Engineer: The target is the DUF5615 family PIN-like protein from an Anaerolineae bacterium: MALKFYLDTHIAKAVAYQLRQHNIEVIRCEEVNMAAASDEAHLTYATDNGCIMVTQDDDFLILAARWQAQGKQHQGLFFVPPHLQGSAQISHIVEQIQFFVEAEQQTLDVDTDIVNQVLYL

The starting nanobody, numbered sequentially along its chain, is: EVQLVESGGGVVQPGGSLRLSCAASGSISTINLMAWYRQAPGKQRELVALIDIGGFTLSADSVKGRFTISRVNAKDTVYLQMNSLRPEDTALYYCYMYDVSSTGTSTYWGQGTLVTVSS

Co-folded model of the target and the binder:
Amino acid sequence: MALKFYLDTHIAKAVAYQLRQHNIEVIRCEEVNMAAASDEAHLTYATDNGCIMVTQDDDFLILAARWQAQGKQHQGLFFVPPHLQGSAQISHIVEQIQFFVEAEQQTLDVDTDIVNQVLYL
Amino acid sequence: EVQLVESGGGVVQPGGSLRLSCAASGSISTINLMAWYRQAPGKQRELVALIDIGGFTLSADSVKGRFTISRVNAKDTVYLQMNSLRPEDTALYYCYMYDVSSTGTSTYWGQGTLVTVSS
């Protein structure tokens, strides 16, 4: 299965546009009227749509741990440490997502192994 | 600038084990992603296994359950434990590290260590 991504409000829109130029499926939360939604609504939406959640908000780490304790699953969480900023952050996120998309297409089963996991970008 | 030196390659019979080491010239504690790649003669280089700064690992389907990547930051070393080796695992194995600083990204490659699995 091709990897799909859901970007929270803190992720620059240029990330989505650059990923789409490489035929990577991505949803910006603003595009589905979720910009003001709770953290749980975001993770629920990403999960229901088979998307890896992309965020730099620590609250999602806490939420993911709570879901695991409740026996709830998510499709993976890519965490962007906040030390990256500006255009360097955009290019880093795009490059790393491209790396894992290519890995999924070749010999690694990212889609399966990322379930309920956090990957630090 | 980080230099990577692989070791632990050699000749082994099918079913045998080897442990590859990748020694870094500097601290690996902040390295975002570390990986092992391999390249068999006449084939494209392929990703074998990776480990991120948070300890998440992935392995190629062909080696899953047989190969384990690990990192020991105190030794500035990344390992690949290879068990149940098969002739198709014969390749030159390369260490790779991906680092992110406030000014950009850097990639580092080792020169490789040869693994030969033959009966």

Analyst: All structures and effects on binding here are computed from a model's assessment of the interface, not measured.

Engineer: What happens with leucine 50 to tyrosine plus phenylalanine 56 to tyrosine, both in the binder's CDR2?

Analyst: Leu50 rests against the target's Phe99, Phe100 and Leu108, and Phe56 against its Ile114, Gln117 and Leu119. The pair is predicted to be very harmful, leaving no reliable pose. These largely nonpolar surfaces may not accommodate extra bulk or hydroxyls, though either mutation could be responsible.

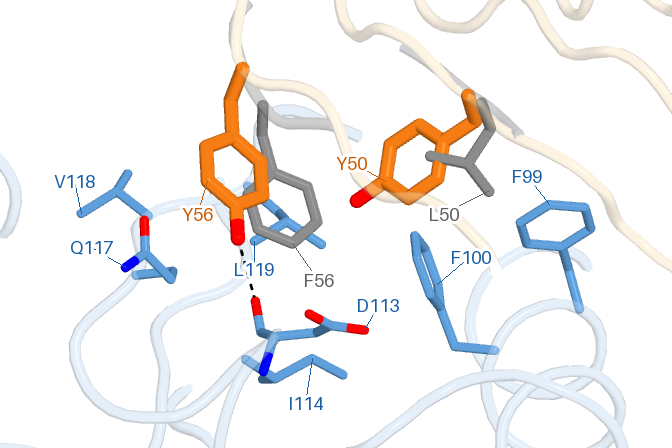
Leucine 50 and phenylalanine 56 to tyrosine near target Phe99, Phe100, Ile114 and Leu119, with old side chains gray, new ones orange and target residues blue. The close-ups each come from a single predicted structure, whose polar contacts are dashed; a bond that most other predictions lack is treated as absent in the text.

Engineer: And leucine 58 to serine, also in CDR2?

Analyst: Leu58 lies against the target's Phe100, Leu108 and Asp113. This candidate ranks far lower than the parent, and the model cannot place it with confidence. Small, polar serine probably leaves that hydrophobic contact unfilled.

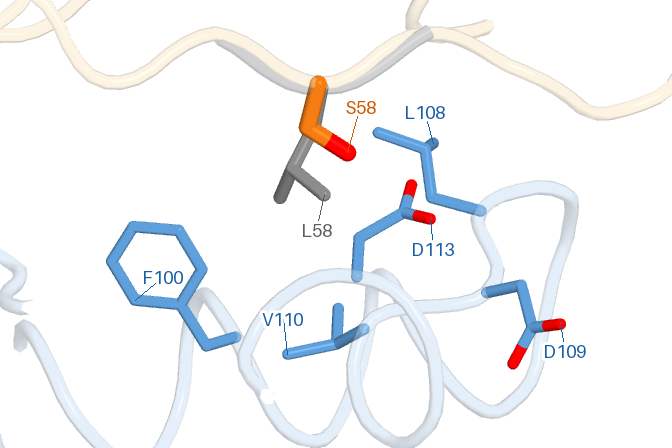
Leucine 58 to serine, overlaid on the parent's pose near target Phe100, Leu108 and Asp113.

Engineer: What about asparagine 32 to glutamate in CDR1?

Analyst: Asn32 only grazes the target's Leu121. The mutation is far inferior by the score, with no dependable pose. A negative charge may be unwelcome there, but so light a contact doesn't explain the drop.

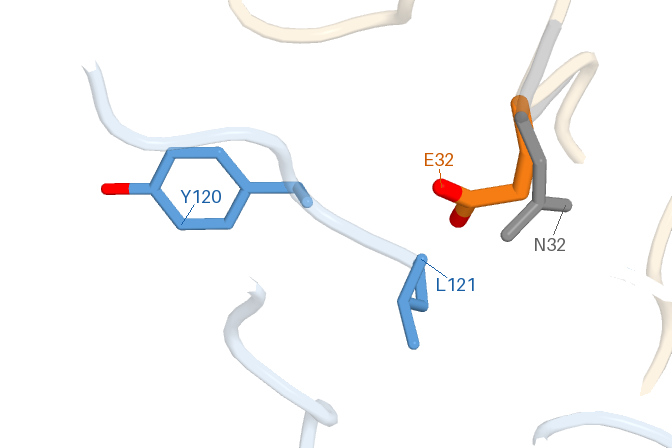
Asparagine 32 to glutamate, overlaid on the parent's pose beside target Tyr120 and Leu121.

Engineer: Suppose we combine leucine 58 to glycine with threonine 105 to alanine.

Analyst: Leu58 covers the target's Phe100, Leu108 and Asp113, while Thr105, in CDR3, brushes its His92 and Glu95. The candidate ranks much lower and has no convincing pose. Losing the leucine side chain is a plausible cause, given the serine result, but the two effects aren't separated.

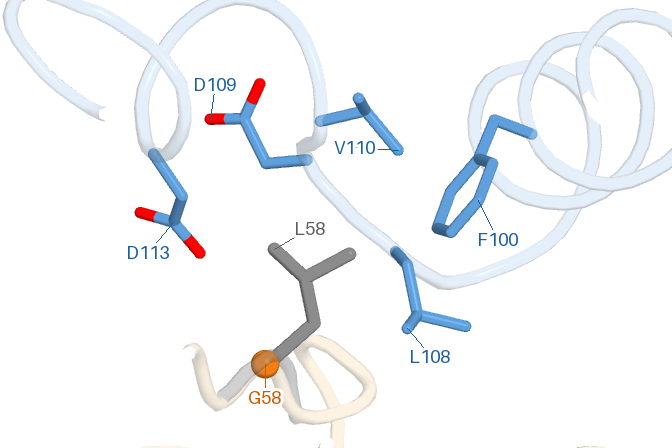
Leucine 58 to glycine, overlaid on the parent's pose near target Phe100, Leu108 and Asp113.

Engineer: How does tyrosine 98 to glycine in CDR3 fare?

Analyst: Tyr98 hydrogen-bonds to the target's His92 and leans on both His92 and Gln96. Replacing it is predicted to be strongly harmful, and the binding arrangement becomes uncertain. Glycine offers neither ring nor hydroxyl, and may also loosen the loop.

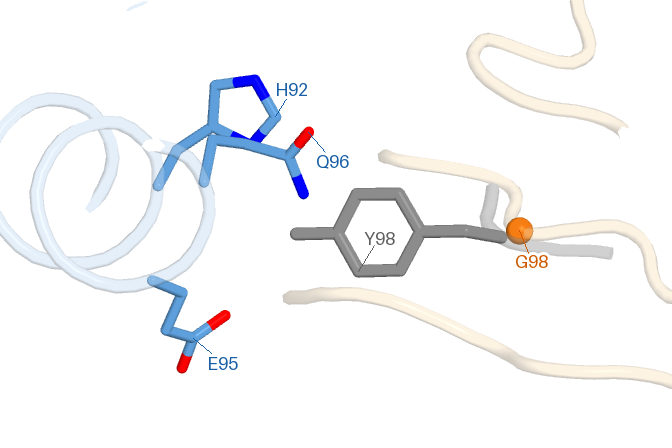
Tyrosine 98 to glycine beside target His92, Glu95 and Gln96.

Engineer: What about leucine 58 to phenylalanine together with serine 59 to leucine?

Analyst: Leu58 meets the target's Phe100, Leu108 and Asp113, and its CDR2 neighbor Ser59 just reaches Leu108. By the score, the pair is far inferior, and no trustworthy pose emerges. Both replacements are hydrophobic but larger, so crowding at either position is possible.

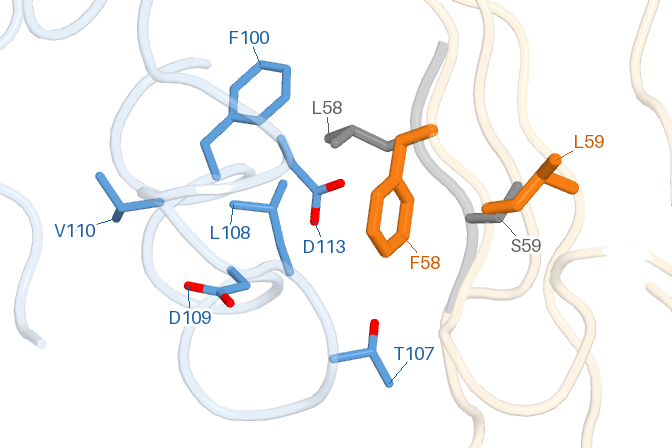
Leucine 58 to phenylalanine and serine 59 to leucine near target Phe100, Thr107, Leu108 and Asp113.

Engineer: And phenylalanine 56 to arginine?

Analyst: The ring sits on the target's Ile114, Gln117 and Leu119. Arginine ranks far below the parent, without a credible pose. It likely trades a flat, nonpolar contact for a charge that is costly to bury.

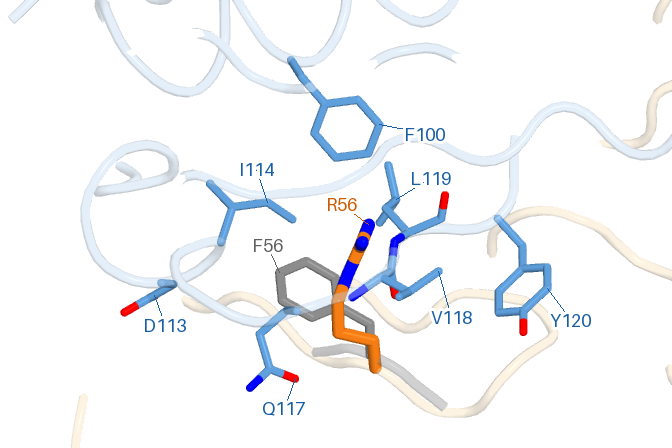
Phenylalanine 56 to arginine, overlaid on the parent's pose near target Ile114, Gln117 and Leu119.

Engineer: Take aspartate 52 to phenylalanine with threonine 105 to serine.

Analyst: Asp52, in CDR2, hydrogen-bonds to the backbone of the target's Tyr120, and Thr105 lightly contacts its His92 and Glu95. The combination is predicted to be very harmful. Phe52 settles against target Phe100 and Leu119, Ser105 hydrogen-bonds to target Glu95, and the binder's Lys64 gains a salt bridge to target Asp109. However, the backbone bond disappears, binder Leu50 leaves target Phe100, and binder Ala60 leaves target Thr107. The new contacts apparently don't repay those losses, though neither mutation is isolated.

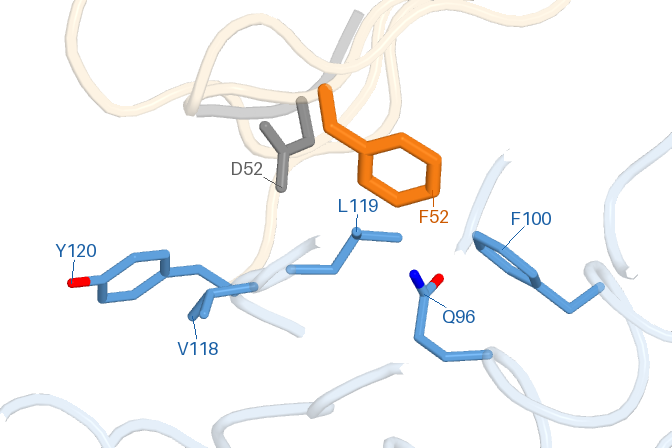
Aspartate 52 to phenylalanine near target Phe100, Leu119 and Tyr120.

Engineer: What does leucine 33 to phenylalanine do alongside phenylalanine 56 to tyrosine?

Analyst: Leu33, in CDR1, presses on the target's Phe99 and Phe100, and Phe56 on its Ile114, Gln117 and Leu119. This candidate ranks much lower, with its placement unresolved. Both pairs containing Tyr56 do poorly, which casts suspicion on its hydroxyl, but a ring at 33 could also crowd the target.

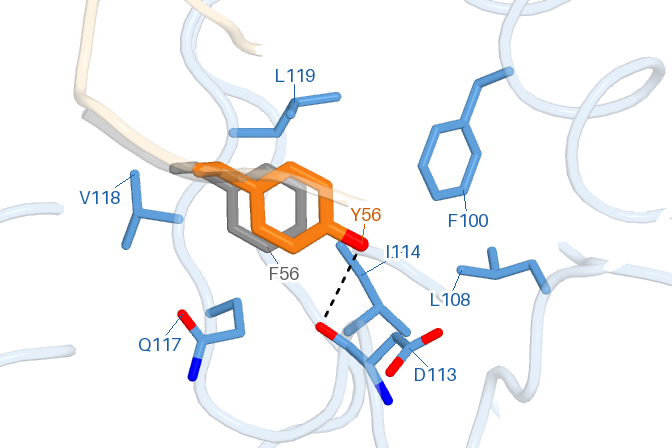
Phenylalanine 56 to tyrosine near target Ile114, Gln117 and Leu119.

Engineer: How about leucine 58 to tyrosine alone?

Analyst: Leu58 nestles against the target's Phe100, Leu108 and Asp113. Tyrosine is far inferior by the score and yields no reliable pose. Since both smaller and larger residues do badly, this site probably demands a particular shape.

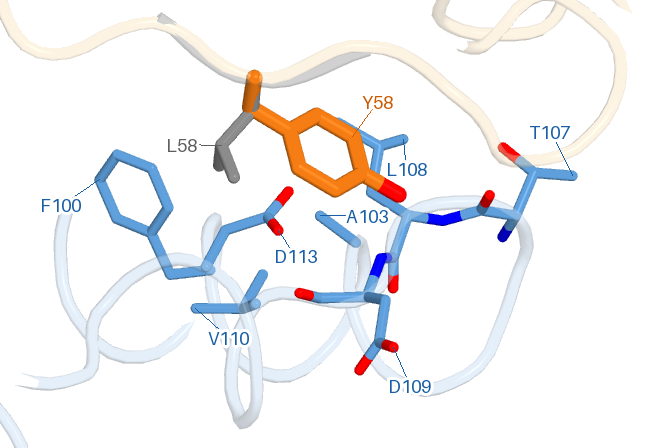
Leucine 58 to tyrosine, overlaid on the parent's pose near target Phe100, Leu108 and Asp113.

Engineer: And leucine 50 to lysine?

Analyst: Leu50 contacts the target's Phe99, Phe100 and Leu108, all hydrophobic. The mutation is predicted to be severely harmful, and the model finds no convincing complex. Those side chains offer no counter-charge, so burying lysine among them is probably expensive.

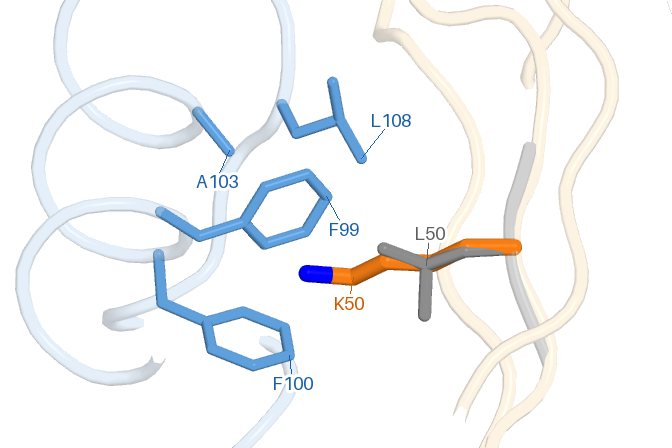
Leucine 50 to lysine, overlaid on the parent's pose near target Phe99, Phe100 and Leu108.

Engineer: What happens with leucine 58 to tryptophan?

Analyst: Again, the leucine's partners are target Phe100, Leu108 and Asp113. Tryptophan ranks far lower, and its pose is uncertain. The rigid double ring is presumably too big, so hydrophobicity alone seems insufficient.

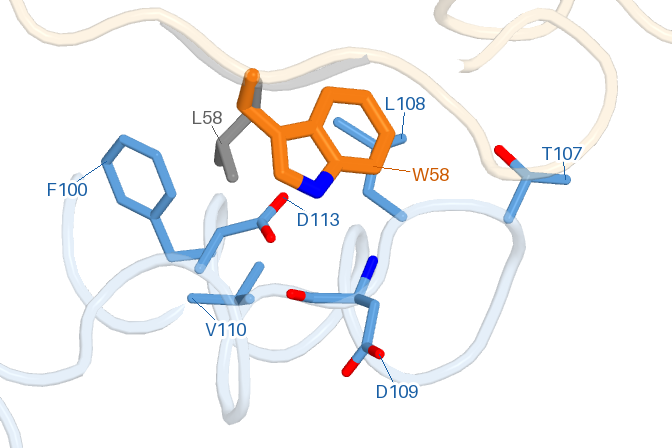
Leucine 58 to tryptophan, overlaid on the parent's pose near target Phe100, Leu108 and Asp113.

Engineer: What about glycine 54 to arginine in CDR2?

Analyst: Gly54 makes only glancing contact with the target's Tyr120. This mutation is predicted to be helpful, and the candidate becomes the parent. Arg54 lies against Tyr120 and hydrogen-bonds to it. The likely benefit is that a side chain adds contact where there was almost none, without sacrificing an existing one.

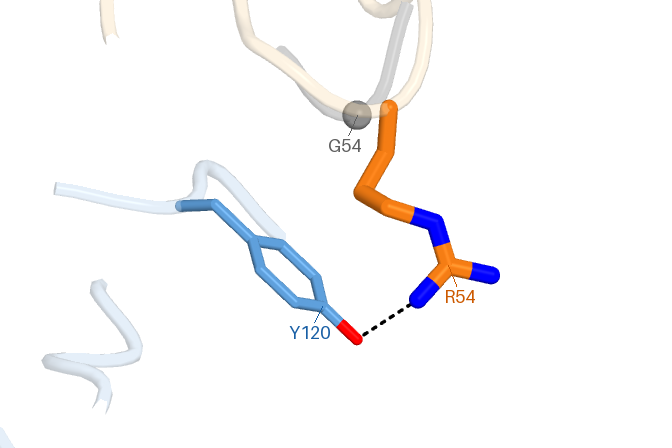
Glycine 54 to arginine beside target Tyr120.

Engineer: With Arg54 in place, what about leucine 58 to valine plus tyrosine 98 to glutamine?

Analyst: Leu58 sits on the target's Phe100, Leu108 and Asp113, while Tyr98 rests on its His92 and Gln96 and hydrogen-bonds to His92. The pair is far inferior to the new parent by the score, with no dependable pose. Valine has less reach and glutamine lacks the ring, and either might account for it.

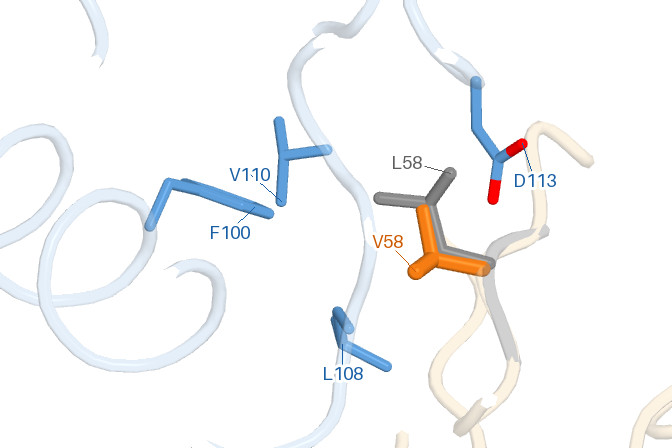
Leucine 58 to valine, overlaid on the parent's pose near target Phe100, Leu108 and Asp113.

Engineer: And valine 100 to alanine in the binder's CDR3?

Analyst: Val100 touches the target's Leu84 and His92. The candidate ranks much lower. Ala100 keeps only the His92 contact. Elsewhere, binder Ile53 loses contact with target Tyr120, Arg54 loses its hydrogen bond to that tyrosine, and binder Leu58 leaves target Phe100. That suggests the binder shifts in this parent, with costs beyond the trimmed side chain.

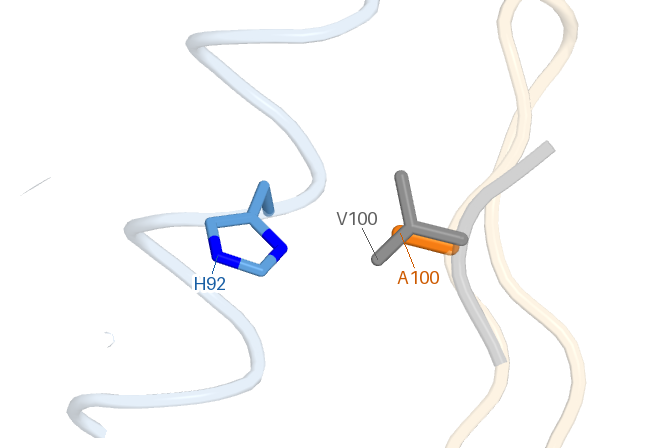
Valine 100 to alanine beside target His92, with the parent overlaid on the new pose.

Engineer: How does asparagine 32 to histidine do?

Analyst: In this parent, Asn32 skims the target's Tyr120 and Leu121. Histidine is predicted to be very harmful. It rests more fully on Leu121, but the binder's Arg54 no longer hydrogen-bonds to Tyr120. That trade may contribute, although glutamate also does poorly without Arg54, so asparagine may help shape its own loop.

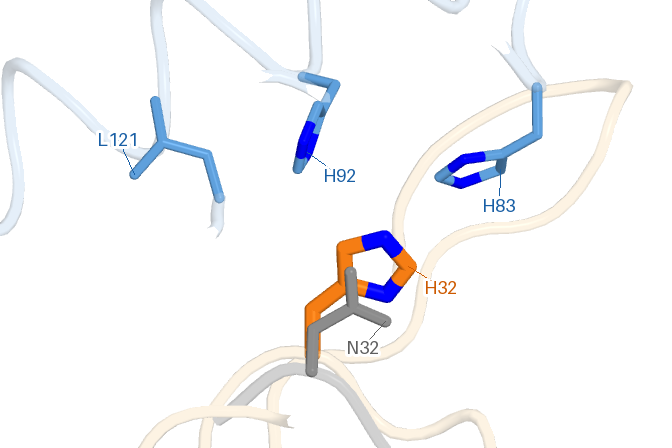
Asparagine 32 to histidine near target His83, His92 and Leu121.

Engineer: What about leucine 33 to lysine?

Analyst: Leu33 now leans on the target's Phe99. By the score, lysine is far inferior, and the model cannot settle on a pose. As at position 50, a charge probably fits poorly where leucine covers a hydrophobic surface.

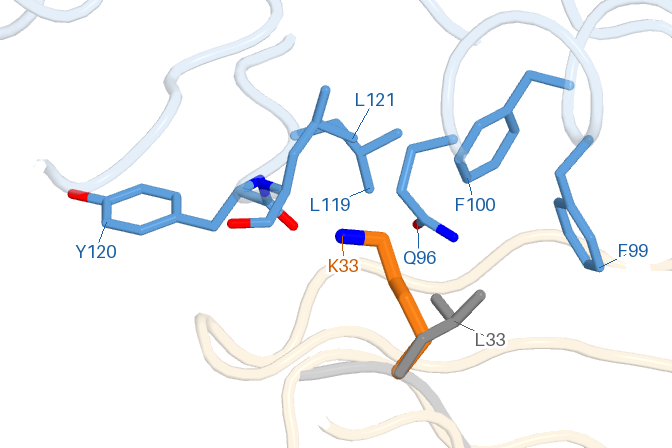
Leucine 33 to lysine, overlaid on the parent's pose near target Gln96, Phe99 and Phe100.

Engineer: And arginine 54 to alanine together with valine 100 to alanine?

Analyst: Arg54 lies against the target's Tyr120 and hydrogen-bonds to it, while Val100 contacts its Leu84 and His92. This candidate ranks higher than the parent and replaces it. Ala54 still touches Tyr120, without the hydrogen bond, and Ala100 retains His92. Binder Thr105 gains packing against target Glu95, while binder Asp61 loses a backbone hydrogen bond with target Thr107.

Ala100 is predicted to be harmful when paired with Arg54, so in the Ala100 background alanine is superior to arginine at 54. Perhaps the smaller residue lets the binder seat differently, but the contacts don't fully explain it. No candidate pairs Ala54 with Val100, so whether Ala100 itself helps remains unknown.

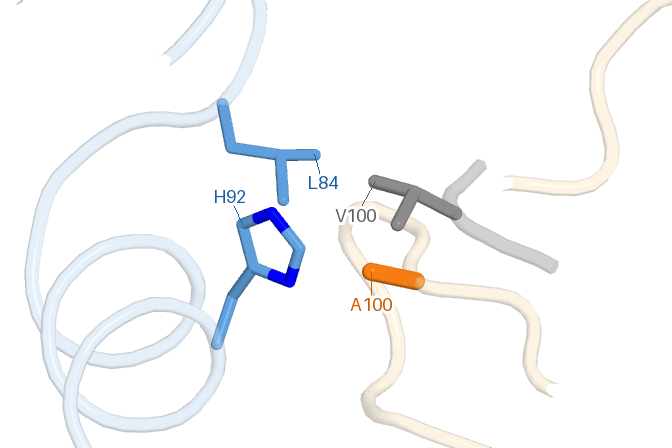
Valine 100 to alanine near target Leu84 and His92.

Engineer: Which design is best overall?

Analyst: The one carrying glycine 54 to alanine and valine 100 to alanine. It ranks far higher than the start, with a confidently predicted interface: EVQLVESGGGVVQPGGSLRLSCAASGSISTINLMAWYRQAPGKQRELVALIDIAGFTLSADSVKGRFTISRVNAKDTVYLQMNSLRPEDTALYYCYMYDASSTGTSTYWGQGTLVTVSS

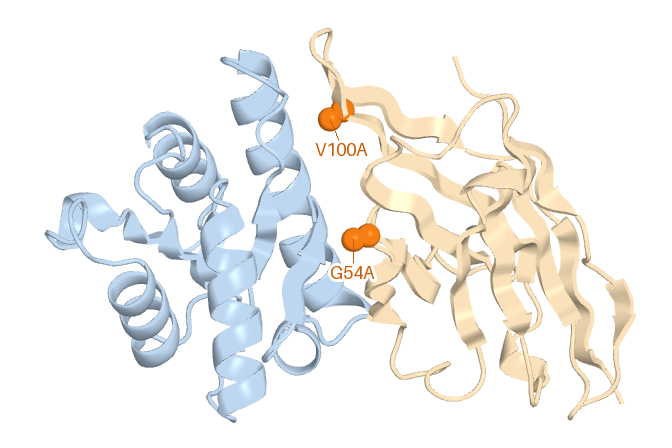
The whole final complex, with the target pale blue, the binder pale orange and side chains that differ from the start as orange spheres.

Engineer: So what does this target want from a binder?

Analyst: The predictions favor leucines at binder positions 33, 50 and 58, covering the target's hydrophobic Phe99, Phe100 and Leu108 patch, with framework Leu47 alongside. They favor Phe56 against target Ile114 and Leu119, and Tyr98 offering both a ring and a hydrogen bond to target His92. The best model also keeps binder Asp52 bonded to the backbone of target Tyr120, and a salt bridge from binder Lys64 to target Asp113.

The room for predicted improvement lies at binder position 54, where a side chain can reach target Tyr120. Arginine serves with Val100 and alanine with Ala100, so those positions are best judged together. The predictions argue against positive charges at binder positions 33, 50 and 56, against shrinking or enlarging Leu58, against stripping away Tyr98, and against assuming that a lightly touching residue such as Asn32 is free to change.